A methionine at the very start of the target's chain is the most distinctive residue of this site, lying against both the loops and the framework of the binder. The target is a DUF4258 domain-containing protein from Ectothiorhodospiraceae, and the binder is a 122-residue nanobody.

Target sequence: MTKDGIGHPLGRGDATRLIHELARNADVTRIFSGHARQRMVERQVHADWVDQVLREGHVDQVRQENGSWRYRVVHVDPWGRTAVVTAIPDPLHLVIVTVTRSE

Starting design: QVQLQESGGGLVQAGGSLRLSCAASGNLDGIYFMGWYRQAPGKERELVAGILSSGFTIYADSVKGRFTISRDNAKNTVYLQMNSLKPEDTAVYYCAVLKLARRGSGSYDDYWGQGTQVTVSS

Folding the sequences together gives this model.
Amino acid sequence: MTKDGIGHPLGRGDATRLIHELARNADVTRIFSGHARQRMVERQVHADWVDQVLREGHVDQVRQENGSWRYRVVHVDPWGRTAVVTAIPDPLHLVIVTVTRSE
Amino acid sequence: QVQLQESGGGLVQAGGSLRLSCAASGNLDGIYFMGWYRQAPGKERELVAGILSSGFTIYADSVKGRFTISRDNAKNTVYLQMNSLKPEDTAVYYCAVLKLARRGSGSYDDYWGQGTQVTVSS
């Protein structure tokens, strides 16, 4: 598999559908970066909220950063807005790069 | 071990069609992804289309609406139907398979076919 093994960049719609598929697939490994884990503690973002964003959110931003394509997934609930920035190095890995939440 | 046998390449005029086939054999337990990549001279290999074990399909933007990936599970064969071919589609097309090394480990082995040449003339 090449470094960009799934044909980056994906359009927002295609990225949304793929992230939903990967989030629901038990064989897919989620990798939380140290930065993402730190942000979740700082902002009191529960892992279940991240899961909900990945399963039900939509991609609202596609950006290239440090040679890697990033997809920001957003989900709004009655208490606020959660955004999860992801990378997809291959069809078996979903990297959680950072998490933000605003109320 | 997985062996991949590709077929269906050739020379075609712009606007024409080709169908590529890739038959997998050997130890096929744990195949998660089957797909087609292509490489033109002087360019990096790129994904064309892929299909996950769930049936979910992925396409490069440049081929959407023109190419269709499908799989015959009984024959362990993946197909790429290529319609409305353009000179820009000229490349060596490779079949690739991702096989899980162990469920839940995040590790996989990849297997590649030998490649089949597709040439689209103007």

Numbering runs sequentially along each chain, not by an antibody scheme. Every structure and change in binding here is computed, not measured.

At the start, binder F33, Y37, L98 and Y108 surround target M1. The binder's CDR2 loop meets a target helix bearing R17, L18 and E21, while CDR1 and CDR3 between them cover target D27 and the stretch from D90 to H93. Every mutation is in the binder and is made on the best design so far.

## F56V

What does F56V do to affinity for the target? It lowers predicted affinity sharply. F56, in CDR2, lies against R17, L18 and E21 on the target helix, and with valine there the binder has no reliable placement. Valine is hydrophobic too, but probably too short to cover that surface.

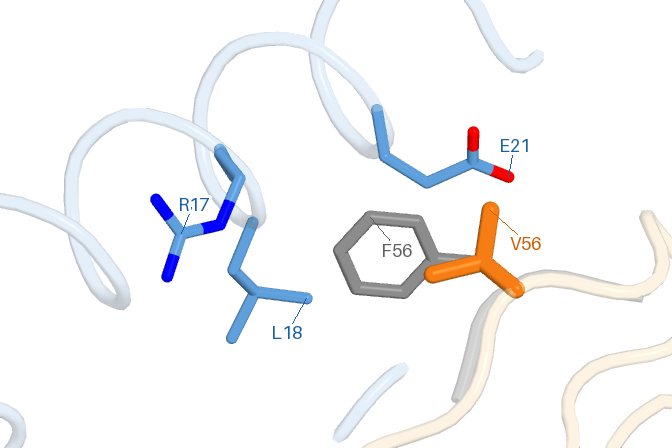
F56V laid onto the earlier design's pose, with the old side chain gray, the new one orange, and target R17, L18 and E21 blue. The close-ups each come from a single predicted structure, whose polar contacts are dashed; some don't hold up in repeat predictions, and the text doesn't count them.

## L98D

Does L98D give the target a stronger partner than the best design so far? No, a far weaker one is predicted. L98, in CDR3, touches target M1 and P91, whereas the mutant finds no convincing bound arrangement. Burying a charged aspartate between these nonpolar side chains is likely to be costly.

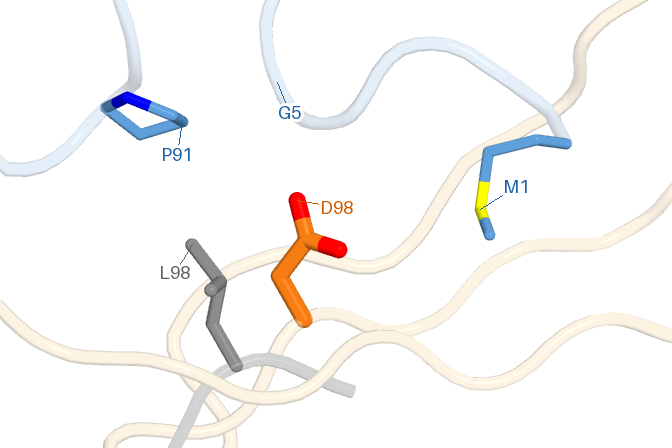
L98D beside target M1, G5 and P91.

## F33Y

Is there reason to worry that F33Y wrecks binding? No, it is expected to enhance it. This CDR1 ring keeps its contacts with target M1 and P91, and elsewhere binder Y108 gains a hydrogen bond to target D90. The added hydroxyl has no evident target partner, so the benefit may be indirect. F33Y is carried forward.

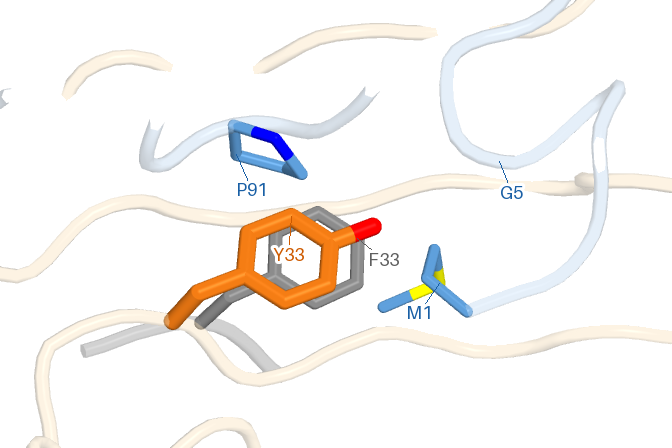
F33Y with target M1, G5 and P91.

## Y108W

In what direction, if any, does Y108W move binding? Downward, by prediction. In CDR3, tryptophan still rests on target D90, L92 and H93 but loses tyrosine's hydrogen bond to D90, and binder Y37 loses its packing against target G5. A larger ring apparently cannot make up for the polar contact.

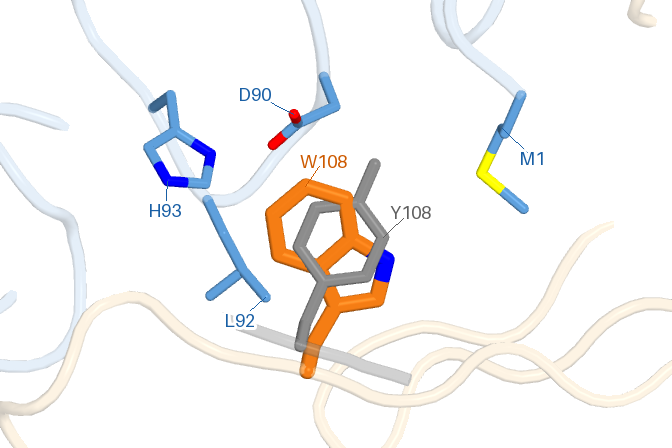
Y108W with target M1, D90, L92 and H93.

## L100N

Is L100N bad news for binding? Yes, predicted binding suffers greatly. L100, in CDR3, sits against target D27 and L92, and with asparagine the binder's position becomes uncertain. The two side chains are similar in size, which suggests that a polar amide is a poor neighbour for target L92.

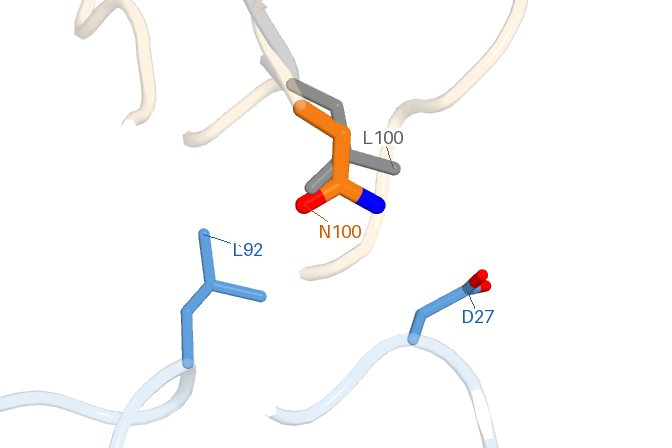
L100N beside target D27 and L92.

## Y33L

Would you regret ordering Y33L? Probably, since modelled binding gets much worse. Leucine keeps tyrosine's contact with target P91 but loses M1, and the binder shifts. Binder Y37 stops packing against target M1 and G5, while binder L47 trades target G7 for G5. The ring seems to help seat the target's N-terminal segment against the framework.

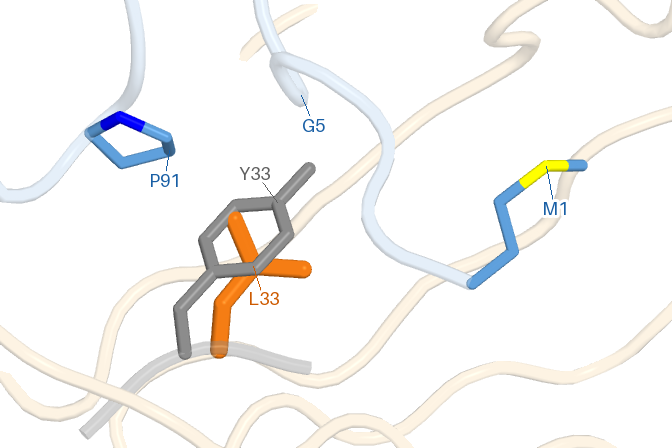
Y33L with target M1, G5 and P91.

## R103Y

What does R103Y do to affinity? It lowers the computed affinity. R103, in CDR3, forms a salt bridge with target D27, whereas tyrosine makes no lasting contact with the target. Losing the charge pair is the likely cost.

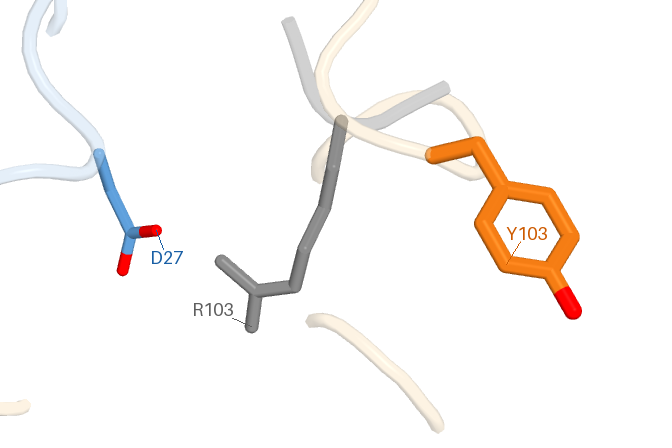
R103Y with target D27.

## Y108L

Does Y108L make a stronger partner than the best design so far? No, it is predicted to make a much weaker one. Leucine still touches target L92 and H93 but neither packs against D90 nor bonds to it. Binder L47 also leaves target G7, and binder D110 loses its hydrogen bond to the backbone of target M1. Removing both ring and hydroxyl appears to loosen the wider interface.

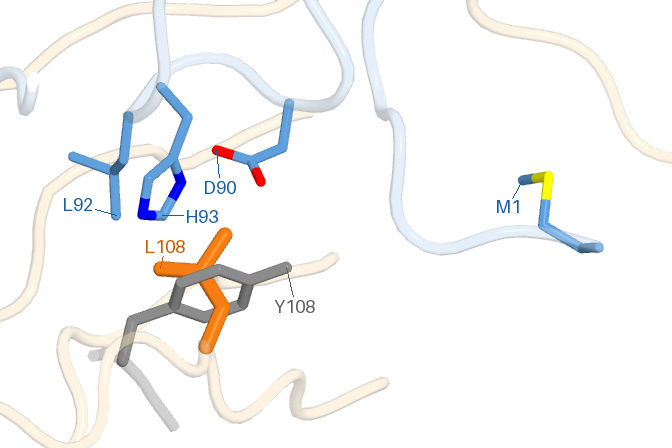
Y108L among target M1, D90, L92 and H93.

## S107V

Should you worry that S107V might spoil binding? No, it leaves predicted binding about the same. Neither serine nor valine holds a steady contact with the target from this CDR3 position. Binder W112 picks up a contact with target M1, to no clear benefit, and the mutation is not kept.

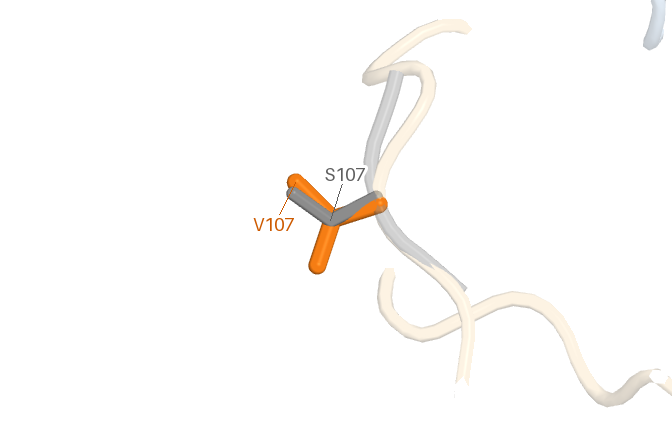
S107V, with no target residue close enough to be drawn.

## F56V alongside Y33

Which way, if any, does F56V move binding now that the binder carries Y33? Steeply downward, in the prediction. With the ring no longer there to cover target R17, L18 and E21, the mutant again lacks a dependable pose. The gain from Y33 does not appear to compensate for a loss at the helix.

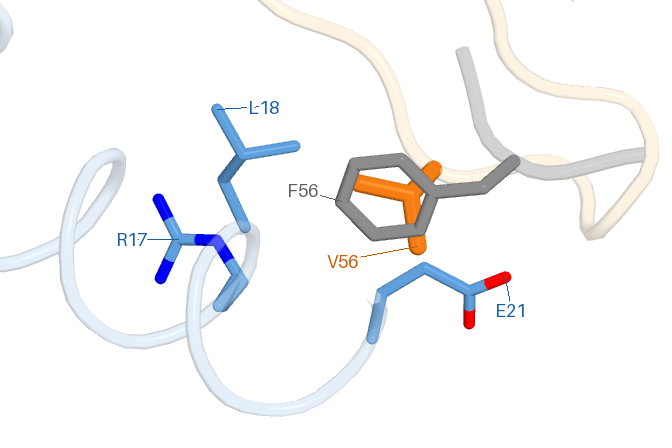
F56V beside target R17, L18 and E21.

## L100F

Does L100F spell trouble for binding? Yes, modelled binding suffers. Phenylalanine touches target D27 and L92 as leucine does, but binder Y108 loses its hydrogen bond to target D90. The bulkier side chain may disturb how the rest of CDR3 sits.

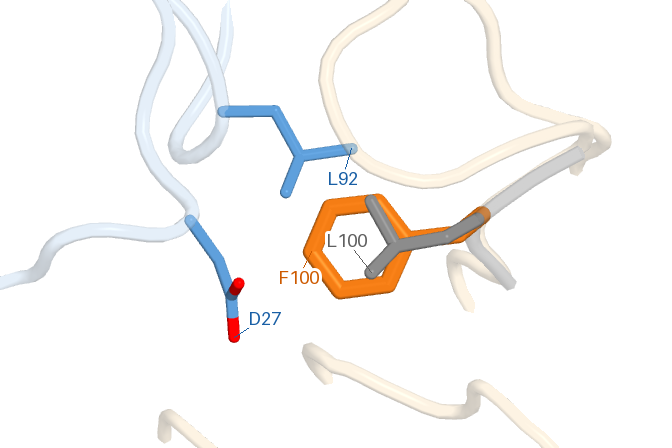
L100F with target D27 and L92.

## L100I

Is L100I a mutant you would regret ordering? No, it improves predicted binding. Isoleucine meets the same target residues as leucine, D27 and L92, so the contacts do not explain the gain. Branching nearer the backbone may give a better fit at the same size. L100I joins F33Y in the best design so far.

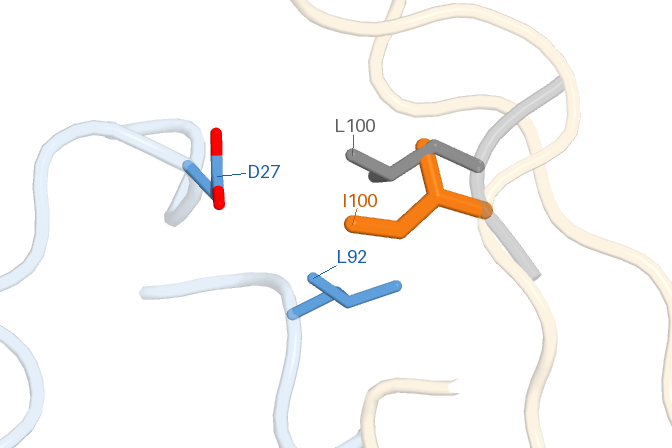
L100I with target D27 and L92.

## Y108H

What effect does Y108H have on affinity? It leaves expected affinity roughly unchanged. Histidine keeps the hydrogen bond to target D90 and the contact with L92, though it no longer packs against D90 or H93. This suggests that the bond matters more than the breadth of the ring. The best design so far keeps Y108.

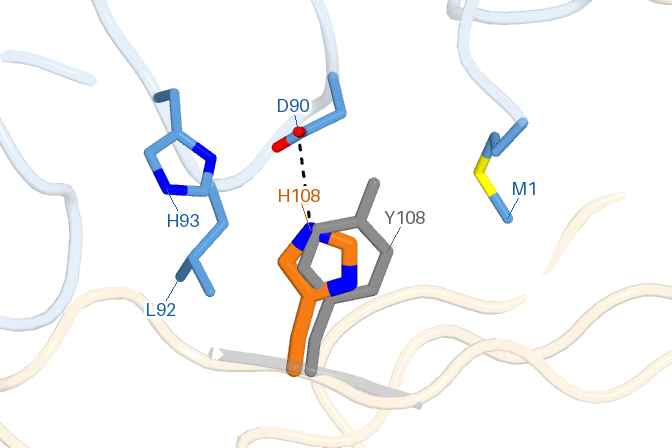
Y108H with target M1, D90, L92 and H93.

## Y108F

Does Y108F offer the target a stronger partner? No, a weaker one, as computed. Phenylalanine preserves the packing against target D90, L92 and H93 but has no hydroxyl to bond with D90. Since only the hydroxyl is removed, this mutant is the cleanest evidence that the hydrogen bond contributes.

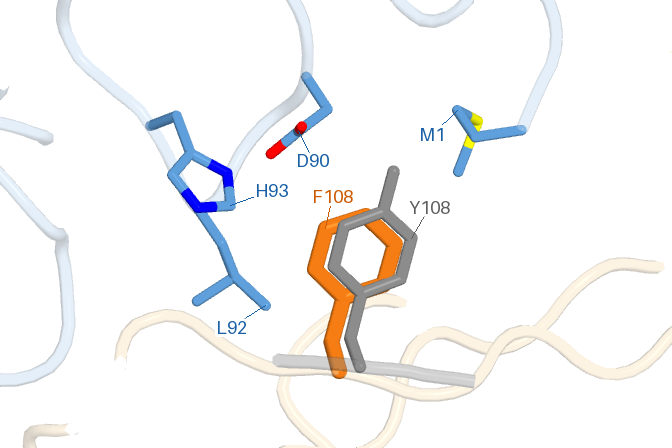
Y108F with target M1, D90, L92 and H93.

## R103E

Is R103E cause for concern? Yes, binding is predicted to worsen greatly. The salt bridge to target D27 gives way to a negative charge close to that aspartate. Tyrosine merely removes the attraction, while glutamate adds repulsion, which plausibly explains the larger loss.

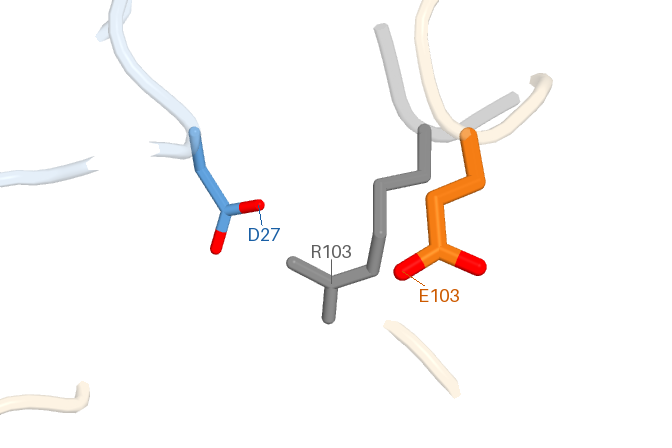
R103E beside target D27.

## Y32S

In what direction, if any, does Y32S shift binding? Upward, by a large predicted margin. Y32, in CDR1, lies against target P91 and L92 and hydrogen bonds to the P91 backbone. Serine gives up P91, keeps L92, and both touches and hydrogen bonds to target D27. Binder S53 also gains a hydrogen bond to D27, while binder I100 loses contact with target L92.

The small side chain probably makes room for CDR1 and CDR2 to close around the aspartate, a good acceptor for serine hydroxyls. Y32S is carried forward with F33Y and L100I.

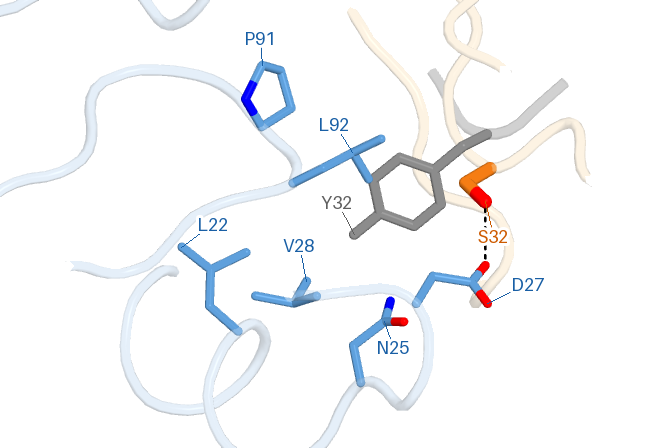
Y32S among target L22, N25, D27, V28, P91 and L92.

## Y33F

Is the reversion Y33F bad news for binding? Yes, predicted binding falls a long way. Phenylalanine keeps target P91 but loses M1. Binder Y108 also leaves M1, binder Y37 loses its packing against target G5, and binder I58 swaps target I6 for L18. Phenylalanine does reach M1 in the starting design, so the hydroxyl's part in seating the target's N-terminus may depend on the surrounding residues.

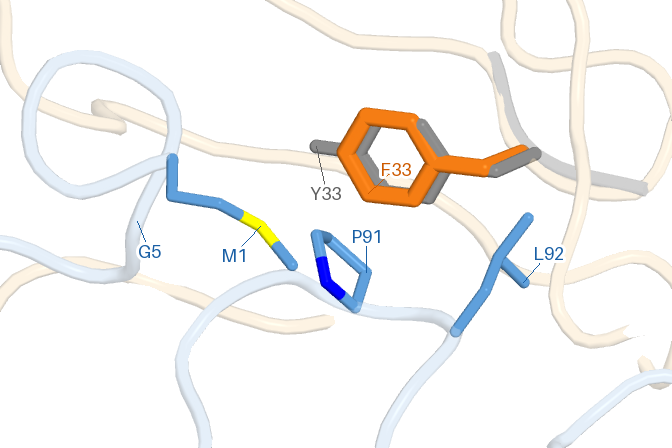
Y33F with target M1, G5, P91 and L92.

## F56R

Would ordering F56R be a cause for regret? Probably, as computed binding is far worse. Where phenylalanine lies across target R17, L18 and E21, arginine yields no trustworthy complex. It could in principle pair with E21, but it would also bring a positive charge near R17 and probably cover L18 poorly.

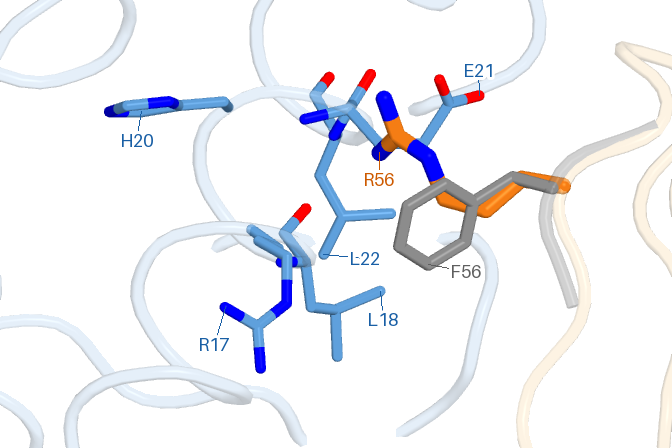
F56R laid onto the earlier design's pose, with target R17, L18, H20, E21 and L22.

## F56N

What does F56N do to affinity for the target? It greatly lowers the modelled affinity. Without the ring against target R17, L18 and E21, the binder once more cannot be placed with confidence. Asparagine, like valine and arginine, lacks the broad nonpolar face that this helix seems to need.

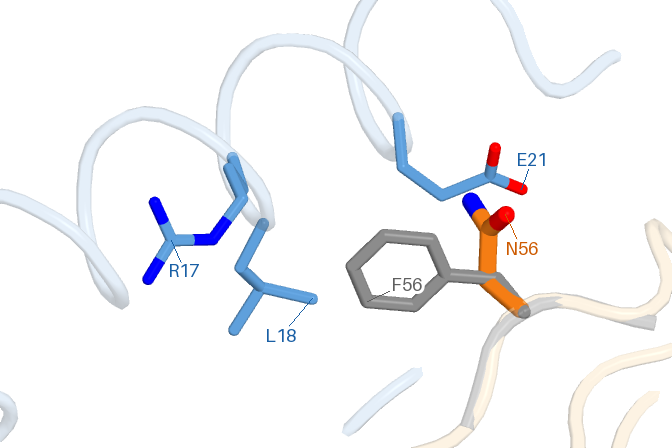
F56N laid onto the earlier design's pose, with target R17, L18 and E21.

## What the target wants

The best design overall carries Y32S, F33Y and L100I. It is predicted to bind far better than the starting design, and its interface is modelled with confidence.

Final design: QVQLQESGGGLVQAGGSLRLSCAASGNLDGISYMGWYRQAPGKERELVAGILSSGFTIYADSVKGRFTISRDNAKNTVYLQMNSLKPEDTAVYYCAVLKIARRGSGSYDDYWGQGTQVTVSS

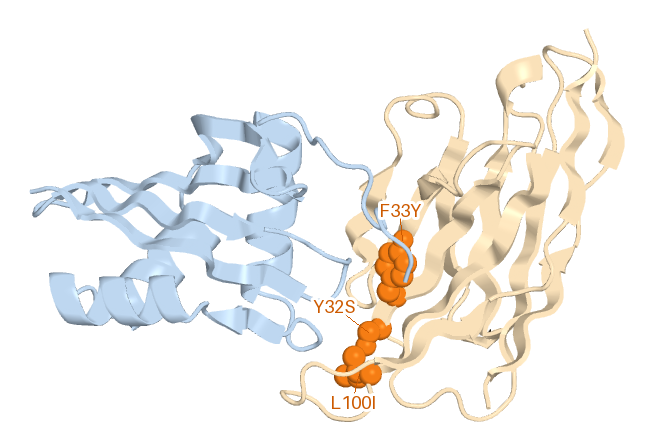
The whole final complex, with the target pale blue, the binder pale orange, and the side chains that differ from the start as orange spheres.

The predictions favor nonpolar cover in two places. On the target helix, they favor phenylalanine at binder position 56, though no other aromatic residue is tested there. Around target M1 and P91, they favor leucine at binder position 98 and tyrosine at 33, which does better than either phenylalanine or leucine.

At the target's aspartates, they favor hydrogen bond donors. Target D90 is best served by a polar ring at binder position 108, either tyrosine or histidine. Target D27 suits a small serine at binder position 32, joined by binder S53, with isoleucine at 100 packed alongside. Arginine is preferred at binder position 103, although its salt bridge to D27 is not among the final design's contacts, so its role there is less certain.

In the binder, the predictions argue against a small or charged replacement for F56, an acid at 98 or 103, a polar amide or bulky ring at 100, and a side chain at 108 that fails to hydrogen bond to target D90.